The binder covers a patch built mostly from loops, where phenylalanine, isoleucine and leucine side chains offer a hydrophobic surface with charged residues nearby. This patch belongs to an HNH endonuclease signature motif containing protein from Methylobacterium, and the sequence shown may be just one domain of it.

Target sequence: MPRSLRGRTGSPPLQIAPRYERSSPRKRGYTGAWDKASAGYRRKHPFCAWCAQQGRITLCEVVDHKIPIVDGGEMFDRSIWWGLCRPHHDLKGQMETFARKTGQVQMLPIWCDEPDKRPAKFSSGLPGRG

The starting design is a helical minibinder of 85 residues: NRKRRKVLAFMRNARQQLRRLRRQGGNSPRKRRQIRILKKALKILKIILRLVEGGQEPEAVLEFAEEMDEEEVAIAKHFAYAIRQ

Predicted complex (target, then binder):
Amino acid sequence: MPRSLRGRTGSPPLQIAPRYERSSPRKRGYTGAWDKASAGYRRKHPFCAWCAQQGRITLCEVVDHKIPIVDGGEMFDRSIWWGLCRPHHDLKGQMETFARKTGQVQMLPIWCDEPDKRPAKFSSGLPGRG
Amino acid sequence: NRKRRKVLAFMRNARQQLRRLRRQGGNSPRKRRQIRILKKALKILKIILRLVEGGQEPEAVLEFAEEMDEEEVAIAKHFAYAIRQ
């Protein structure tokens, strides 16, 4: 198939997001398409979901995948997206590591959605410093 | 009245954060944005509180959307669903 898609159009016009980017060019397409989609999501979901579960109001700064891509989460499956402040995004990363170490990756969506079911280490989240 | 307690908890949290931010000194853009968001959140939560005390669902706050800016509408949508749970 054709070369990278830096606007080169020697081939079909509007299949700019082609199948052939699935390894290396997909990483580049991931960055661009993801930045656009996550910005739109943050506009409609302006708060950290984890803070909201604690009764707190904090701006969303990142869109996170409840199931990480490396664990089988689909990049553009909006059903596993949530918005987090940066401190809770970092804590979510620690929870992901714990889930992998204990063989409980399948629990991550439940732990995201239901704070009372999180492992005790993560159940309360971060204090108001965040 | 579970919904009312949730509204009051959000309001307490917002007021506590405003007190902390006002005591800290400094006026960074992040601090200004946080103060703006907390003030708008309290405005919206007060409306939701009156609605819930009058027996209405929190999402009724969205009937006031034409009186809100875009940021306030996003805040109202957030709380309408967060409190209904």

All structures here are modeled, so read every effect on binding as a prediction rather than a measurement.

At the start, binder helix 1 follows the target loop from Gly55 to Ile57, using Phe10, Asn13 and Gln17. On helix 2, Ile37 rests against target Phe47 and Leu59. On helix 4, Ile75 and His78 meet target Phe47, and Phe79 meets target Ile57. Each step makes a substitution in the template, meaning the best design so far, and is judged against it.

## Step 1: A41E

Applied to this binder, A41E is predicted to be highly detrimental to binding the target. Ala41, on binder helix 2, has no stable contact with the target, yet with glutamate there the binder cannot be placed with confidence. That leaves no new contacts to inspect. One plausible reading is that a longer, charged side chain finds no room beside the hydrophobic patch. The starting design remains the template.

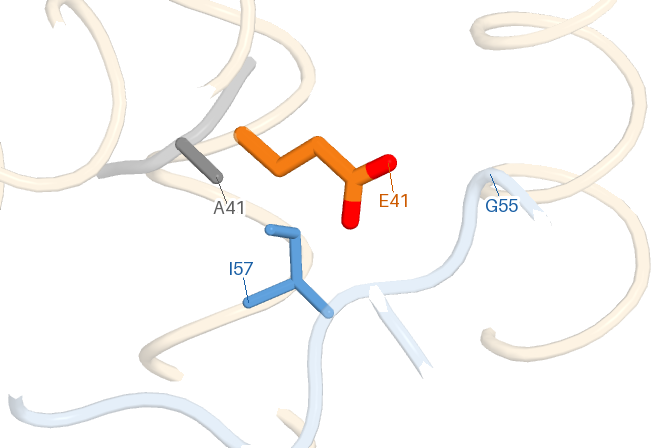
A41E near target Gly55 and Ile57, with the old side chain in gray, the new one in orange and target residues in blue. Here and below, any dashes link polar atoms that lie close in one sampled model; the discussion ignores those that don't recur across predictions.

## Step 2: R33K

Here's my read on R33K: probably a gain in predicted affinity. Arg33, on binder helix 2, only grazes target Leu59, and lysine makes no lasting contact at all. The substitution keeps the positive charge while trading a broad guanidinium group for a compact amine, but the contacts do not explain why this helps. R33K enters the template.

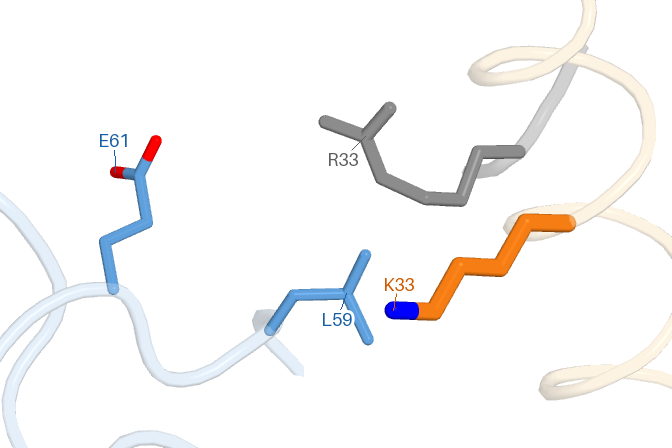
R33K beside target Leu59 and Glu61.

## Step 3: N13L

Consider N13L, which is expected to leave binding about where it is. Asn13, on binder helix 1, lies against target Arg56 and hydrogen-bonds to the backbone of Ile57. Leucine cannot form that bond and only brushes target Gly55 and Ile57, while binder Gln34 settles onto target Leu59. Either the asparagine contacts contribute little or the new packing offsets their loss. The template keeps Asn13.

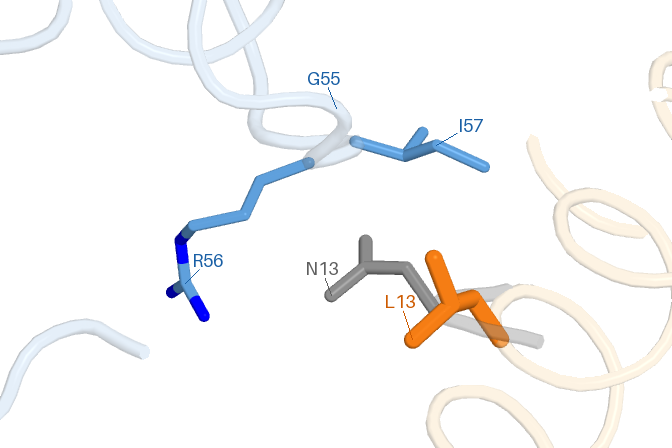
N13L with target Gly55, Arg56 and Ile57.

## Step 4: R20Y

The predicted affinity class for R20Y is essentially unaltered. Neither arginine nor tyrosine at this position on binder helix 1 holds a steady contact with the target, which may be why a charge can give way to an aromatic ring with so little effect. Binder Gln34 again gains packing against target Leu59, with no overall benefit. The substitution is not carried forward.

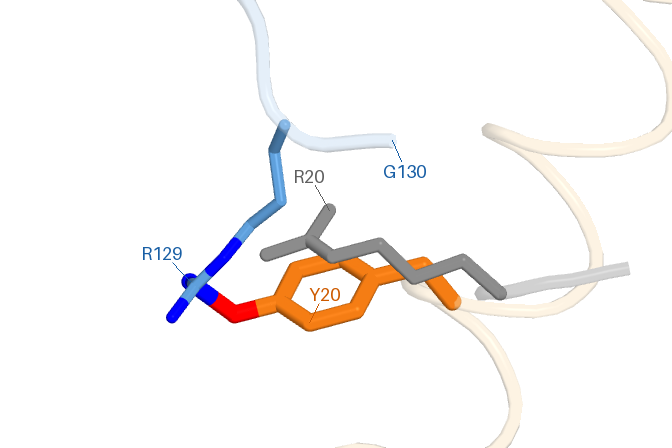
R20Y with target Arg129 and Gly130.

## Step 5: H78L

Put simply, H78L is predicted to make this binder stick to the target less tightly. His78, on binder helix 4, sits against target Phe47. Leucine does too, and binder Gln34 picks up target Leu59, so no missing contact accounts for the loss. Histidine's flat, partly polar ring may suit this spot better than a branched aliphatic group. His78 stays.

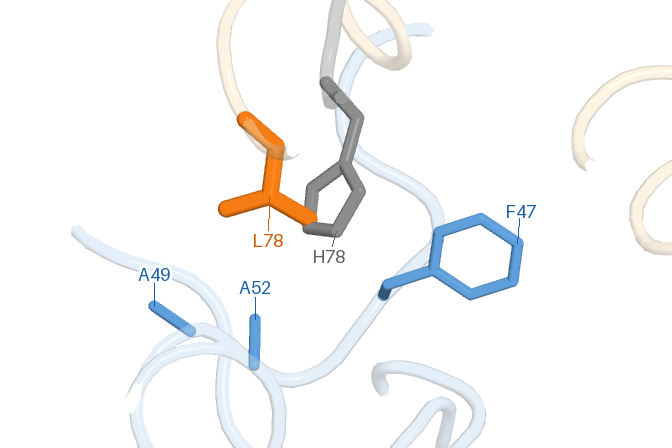
H78L alongside target Phe47, Ala49 and Ala52.

## Step 6: H78Y

In this binder, H78Y is predicted to be detrimental to binding. Tyrosine preserves histidine's contact with target Phe47, reaches Ala52 and hydrogen-bonds to the backbone of Cys48. Elsewhere, however, binder Ile37 comes away from target Leu59. The larger ring may shift how the helices sit, a reminder to check the whole interface before crediting a local gain. The template is unchanged.

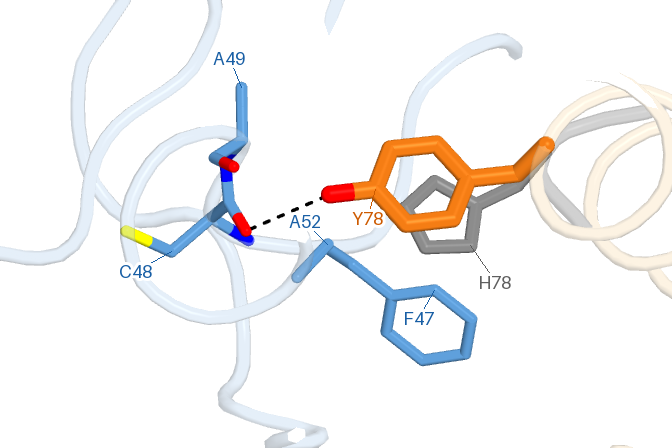
H78Y among target Phe47, Cys48, Ala49 and Ala52.

## Step 7: R30H

My read on R30H is that it probably makes no real difference to computed affinity. In the template, Arg30 on binder helix 2 forms a salt bridge with target Glu61. Histidine, shorter and mostly uncharged, only skims target Leu59 and Glu61. The bridge therefore seems to add little, as is common where water competes for both charges. Arg30 is retained.

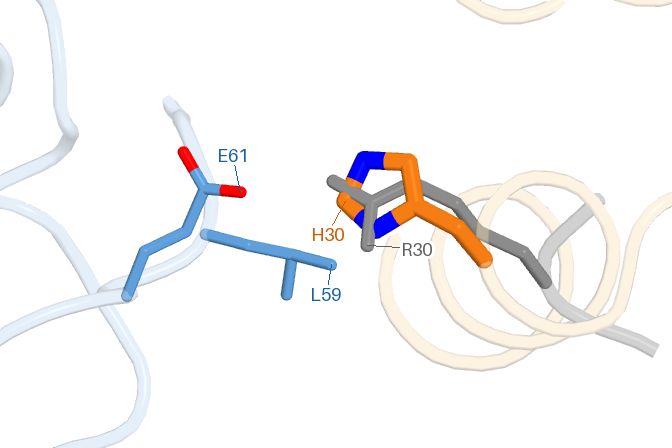
R30H near target Leu59 and Glu61.

## Step 8: Q34R

Consider Q34R, which is predicted to improve binding greatly. Gln34, on binder helix 2, makes only glancing contact with target Leu59, and the same holds for arginine, so the contacts leave this large gain unexplained. Arginine brings extra reach and a positive charge, but crediting either would be a guess. The template now carries R33K+Q34R.

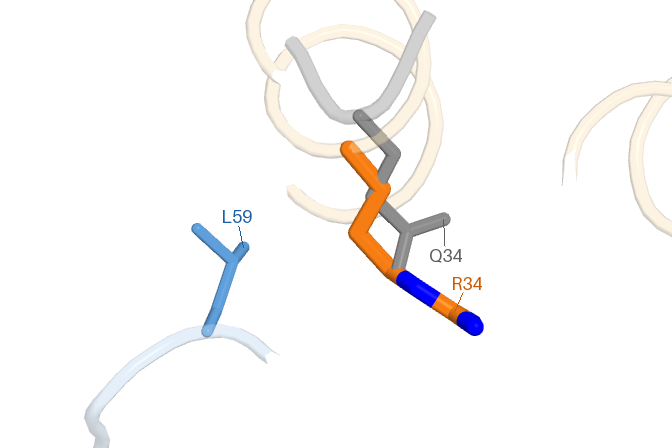
Q34R next to target Leu59.

## Step 9: H78V

For H78V, the predicted affinity class is severely compromised. Binder His78 leans on target Phe47, whereas the valine variant yields no reliable arrangement of the complex. Valine is short, branches close to the backbone and is a relatively poor helix former. Taken with leucine and tyrosine, it suggests that this site prefers histidine's particular size and shape. The template keeps His78.

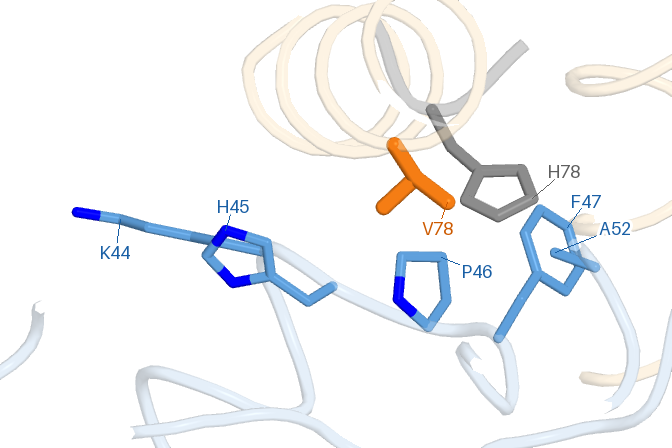
H78V with target Lys44, His45, Pro46, Phe47 and Ala52.

## Step 10: F10L

Put simply, F10L is expected to make the binder hold the target far less tightly. In the current template, Phe10 on binder helix 1 spreads across target Ala52, Gly55, Arg56 and Ile57. Leucine retains only Ile57. Glycine leaves the loop backbone accessible, and a broad, flat ring can probably cover it in a way that leucine cannot. Phe10 stays.

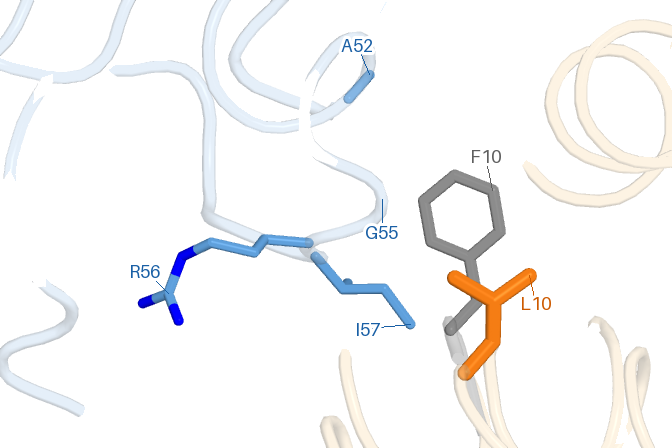
F10L beside target Ala52, Gly55, Arg56 and Ile57.

## Step 11: K3I

Applied to the template, K3I is predicted to harm binding. Lys3 lies near the beginning of binder helix 1, and neither it nor isoleucine engages the target in a sustained way. The contacts offer no explanation, though losing a charge or adding a hydrophobic group could affect the binder itself. The substitution is dropped.

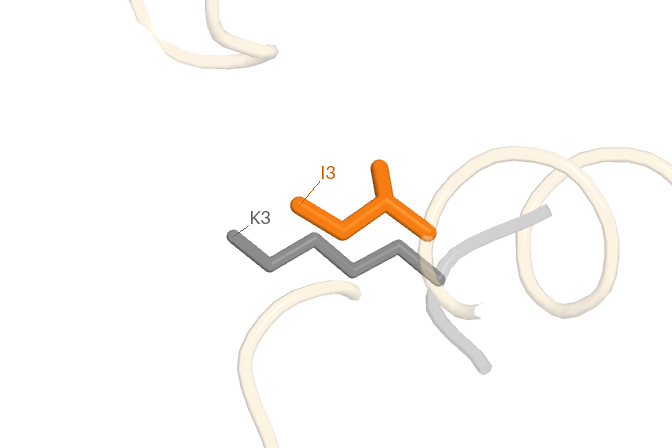
K3I, with no target residue close enough to be drawn.

## Step 12: Q17E

Here's my read on Q17E: probably a large loss in modeled affinity. Gln17, on binder helix 1, hydrogen-bonds to the backbone of target Ile57, while glutamate has no persistent contact. The two are nearly the same shape, but glutamine's amide can donate a hydrogen bond and a carboxylate cannot. If the partner is the backbone carbonyl, glutamate would both lose the bond and face an oxygen with its negative charge. Gln17 remains.

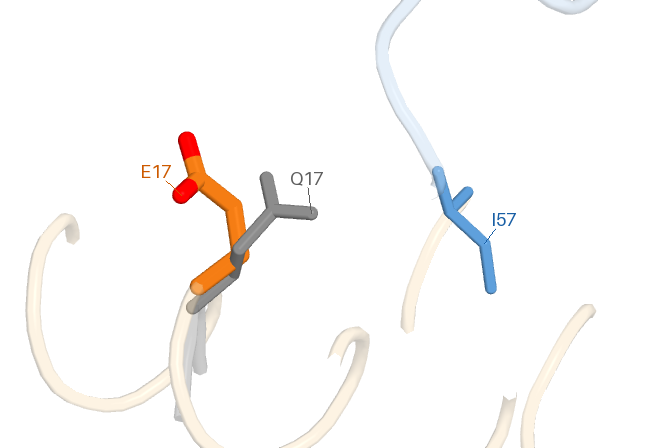
Q17E next to target Ile57.

## Step 13: F10V

Consider F10V, which is computed to worsen binding sharply. Where binder Phe10 covers target Ala52, Gly55, Arg56 and Ile57, valine reaches Ile57 alone. This repeats the pattern seen with leucine and supports the inference that hydrophobic character is insufficient here without enough surface to span the loop. The template is unchanged.

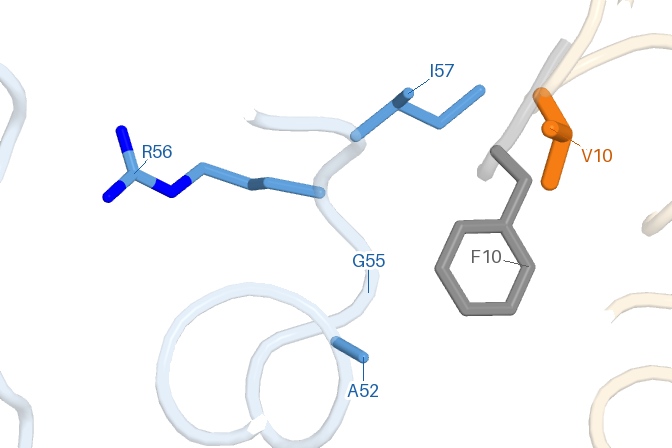
F10V with target Ala52, Gly55, Arg56 and Ile57.

## Step 14: I37F

The expected affinity class for I37F is heavily compromised. Ile37, on binder helix 2, contacts target Phe47 and Leu59. Phenylalanine keeps both and adds target Pro46, Ile57 and Thr58, but the interface rearranges around it. Binder Phe10 loses target Ala52 and Arg56, and binder Asn13 also loses its packing against Arg56.

Binder Glu70 gains a salt bridge with target Arg43, while binder Arg30 presses against the like charge of target Arg86. The rigid ring probably acts as a wedge that pushes helix 1 out of position. The substitution is set aside.

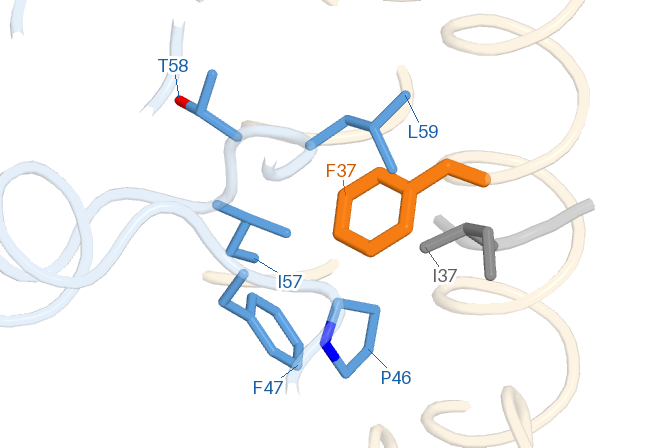
I37F among target Pro46, Phe47, Ile57, Thr58 and Leu59.

## Step 15: I37M

In plain terms, I37M is predicted to make this binder stick much more tightly. Methionine keeps isoleucine's contacts with target Phe47 and Leu59 and extends to Pro46, and binder Ala41 now nestles against target Phe47. Unlike phenylalanine, it costs no contacts elsewhere. Its unbranched, flexible chain probably follows the hydrophobic surface without prying the neighbors away. The template becomes R33K+Q34R+I37M.

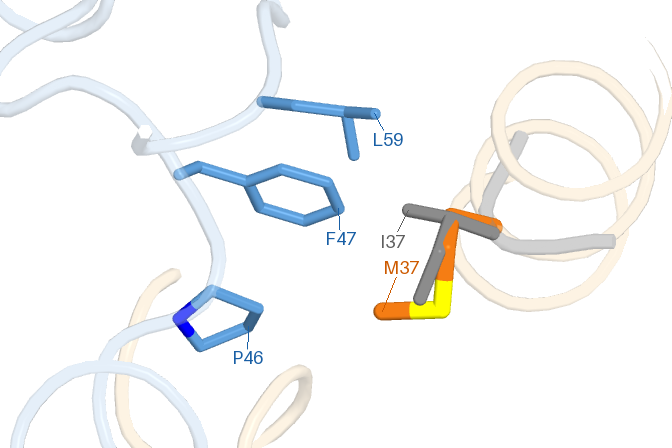
I37M with target Pro46, Phe47 and Leu59.

## Step 16: A41L

Applied to this template, A41L is predicted to be very damaging to binding. The methyl group of binder Ala41 now touches target Phe47, and with leucine no trustworthy bound arrangement emerges. Since a charged and a hydrophobic replacement both fare badly, albeit in different templates, size is the likeliest shared problem. Ala41 is kept.

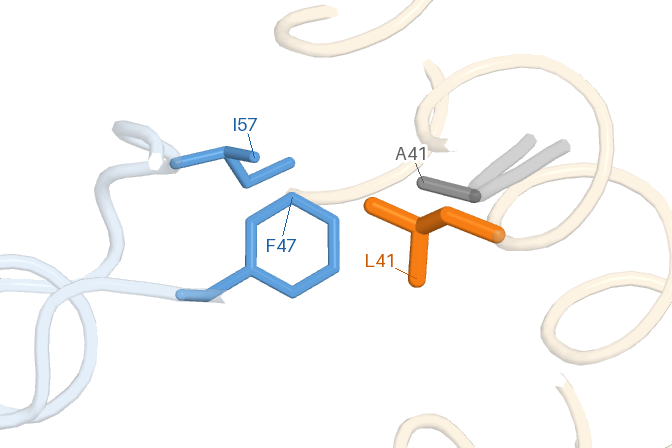
A41L near target Phe47 and Ile57.

## Step 17: N13D

My read on N13D is probably no real change in predicted affinity. Like binder Asn13, aspartate rests on target Arg56 and hydrogen-bonds to the backbone of Ile57. Compare Q17E, the same amide-to-acid change one helical turn away. Position 13 may accept its hydrogen bond from the backbone, which a carboxylate can still do. With no clear gain, the template keeps Asn13.

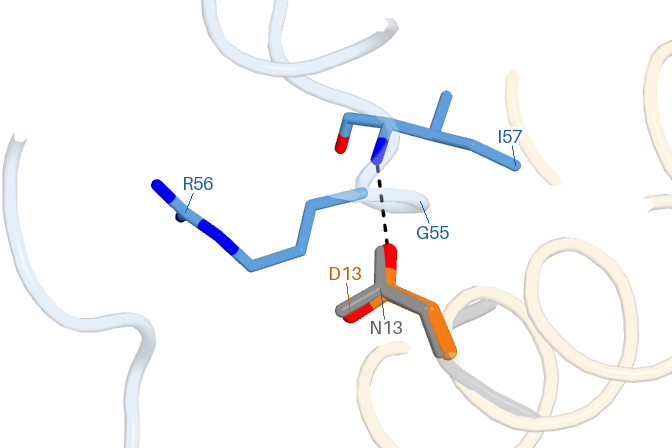
N13D beside target Gly55, Arg56 and Ile57.

## Step 18: F10M

Consider F10M, which is expected to weaken binding a great deal. Binder Phe10 lies across target Ala52, Gly55, Arg56 and Ile57, whereas methionine just grazes Gly55 and Ile57. Binder Met37 and Ala41 also lose their hold on target Phe47. The ring on helix 1 thus appears to help seat helix 2, a job that a flexible chain may do poorly. Phe10 is retained.

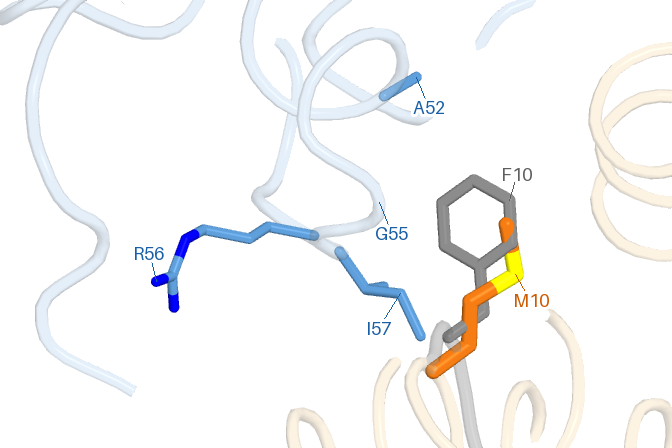
F10M alongside target Ala52, Gly55, Arg56 and Ile57.

## Step 19: R20H

For R20H, the computed affinity class is roughly unaltered. In this template, Arg20 on binder helix 1 lies against target Gly130, and histidine gives up that contact. Gly130 ends the target chain shown and is likely to be mobile, so touching it may be worth little. The substitution is not adopted.

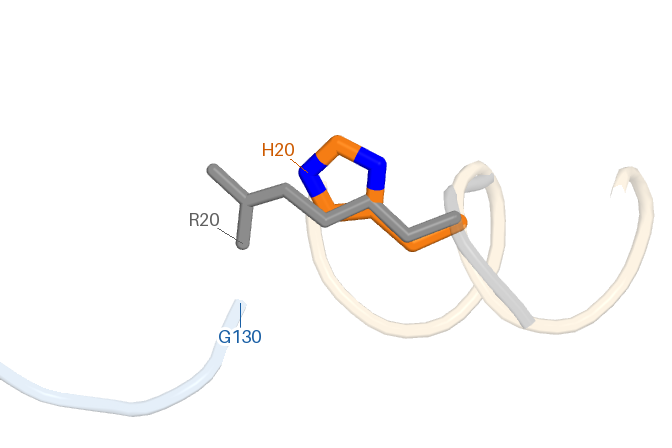
R20H near target Gly130.

## What this target wants from a binder

The best design overall carries R33K+Q34R+I37M. It is predicted to bind far better than the start, and its interface is modeled with confidence.

Final sequence: NRKRRKVLAFMRNARQQLRRLRRQGGNSPRKRKRIRMLKKALKILKIILRLVEGGQEPEAVLEFAEEMDEEEVAIAKHFAYAIRQ

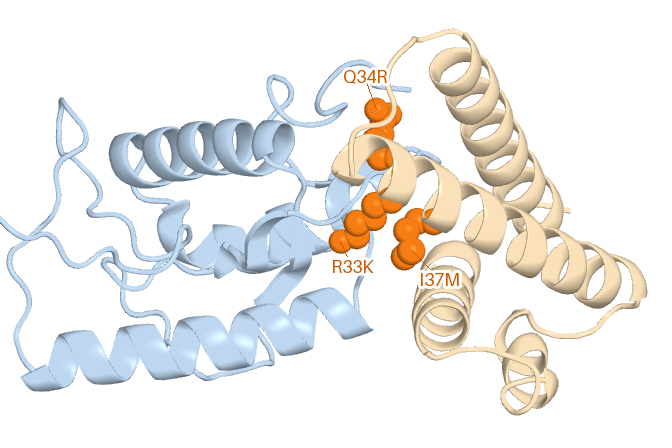
The whole final complex, with the target in pale blue, the binder in pale orange and the side chains that differ from the start as orange spheres.

The predictions favor close, uncrowded packing over target Pro46, Phe47, Ile57 and Leu59. On binder helix 1, they favor the broad ring of Phe10 across the target loop and the neutral amide of Gln17 at the backbone of target Ile57. On helix 2, they favor flexible Met37 and small Ala41. Lys33 and especially Arg34 also help, and both rest on target Leu59 in the final model, although the reason for their benefit is unclear. On helix 4, His78 suits target Phe47 better than any replacement tried. Binder Leu38, Ala74, Ile75 and Phe79 complete the packing, but their preferences are untested.

Binder positions 13, 20 and 30 tolerate the substitutions tried, even where a hydrogen bond or salt bridge disappears. The predictions argue against aliphatic or flexible replacements for Phe10, an acid at 17, a rigid ring at 37, larger side chains at 41, and leucine, tyrosine or valine at 78. They also disfavor isoleucine at 3, away from the interface. Above all, they favor side chains that fit their own spot while leaving the rest of the interface in place.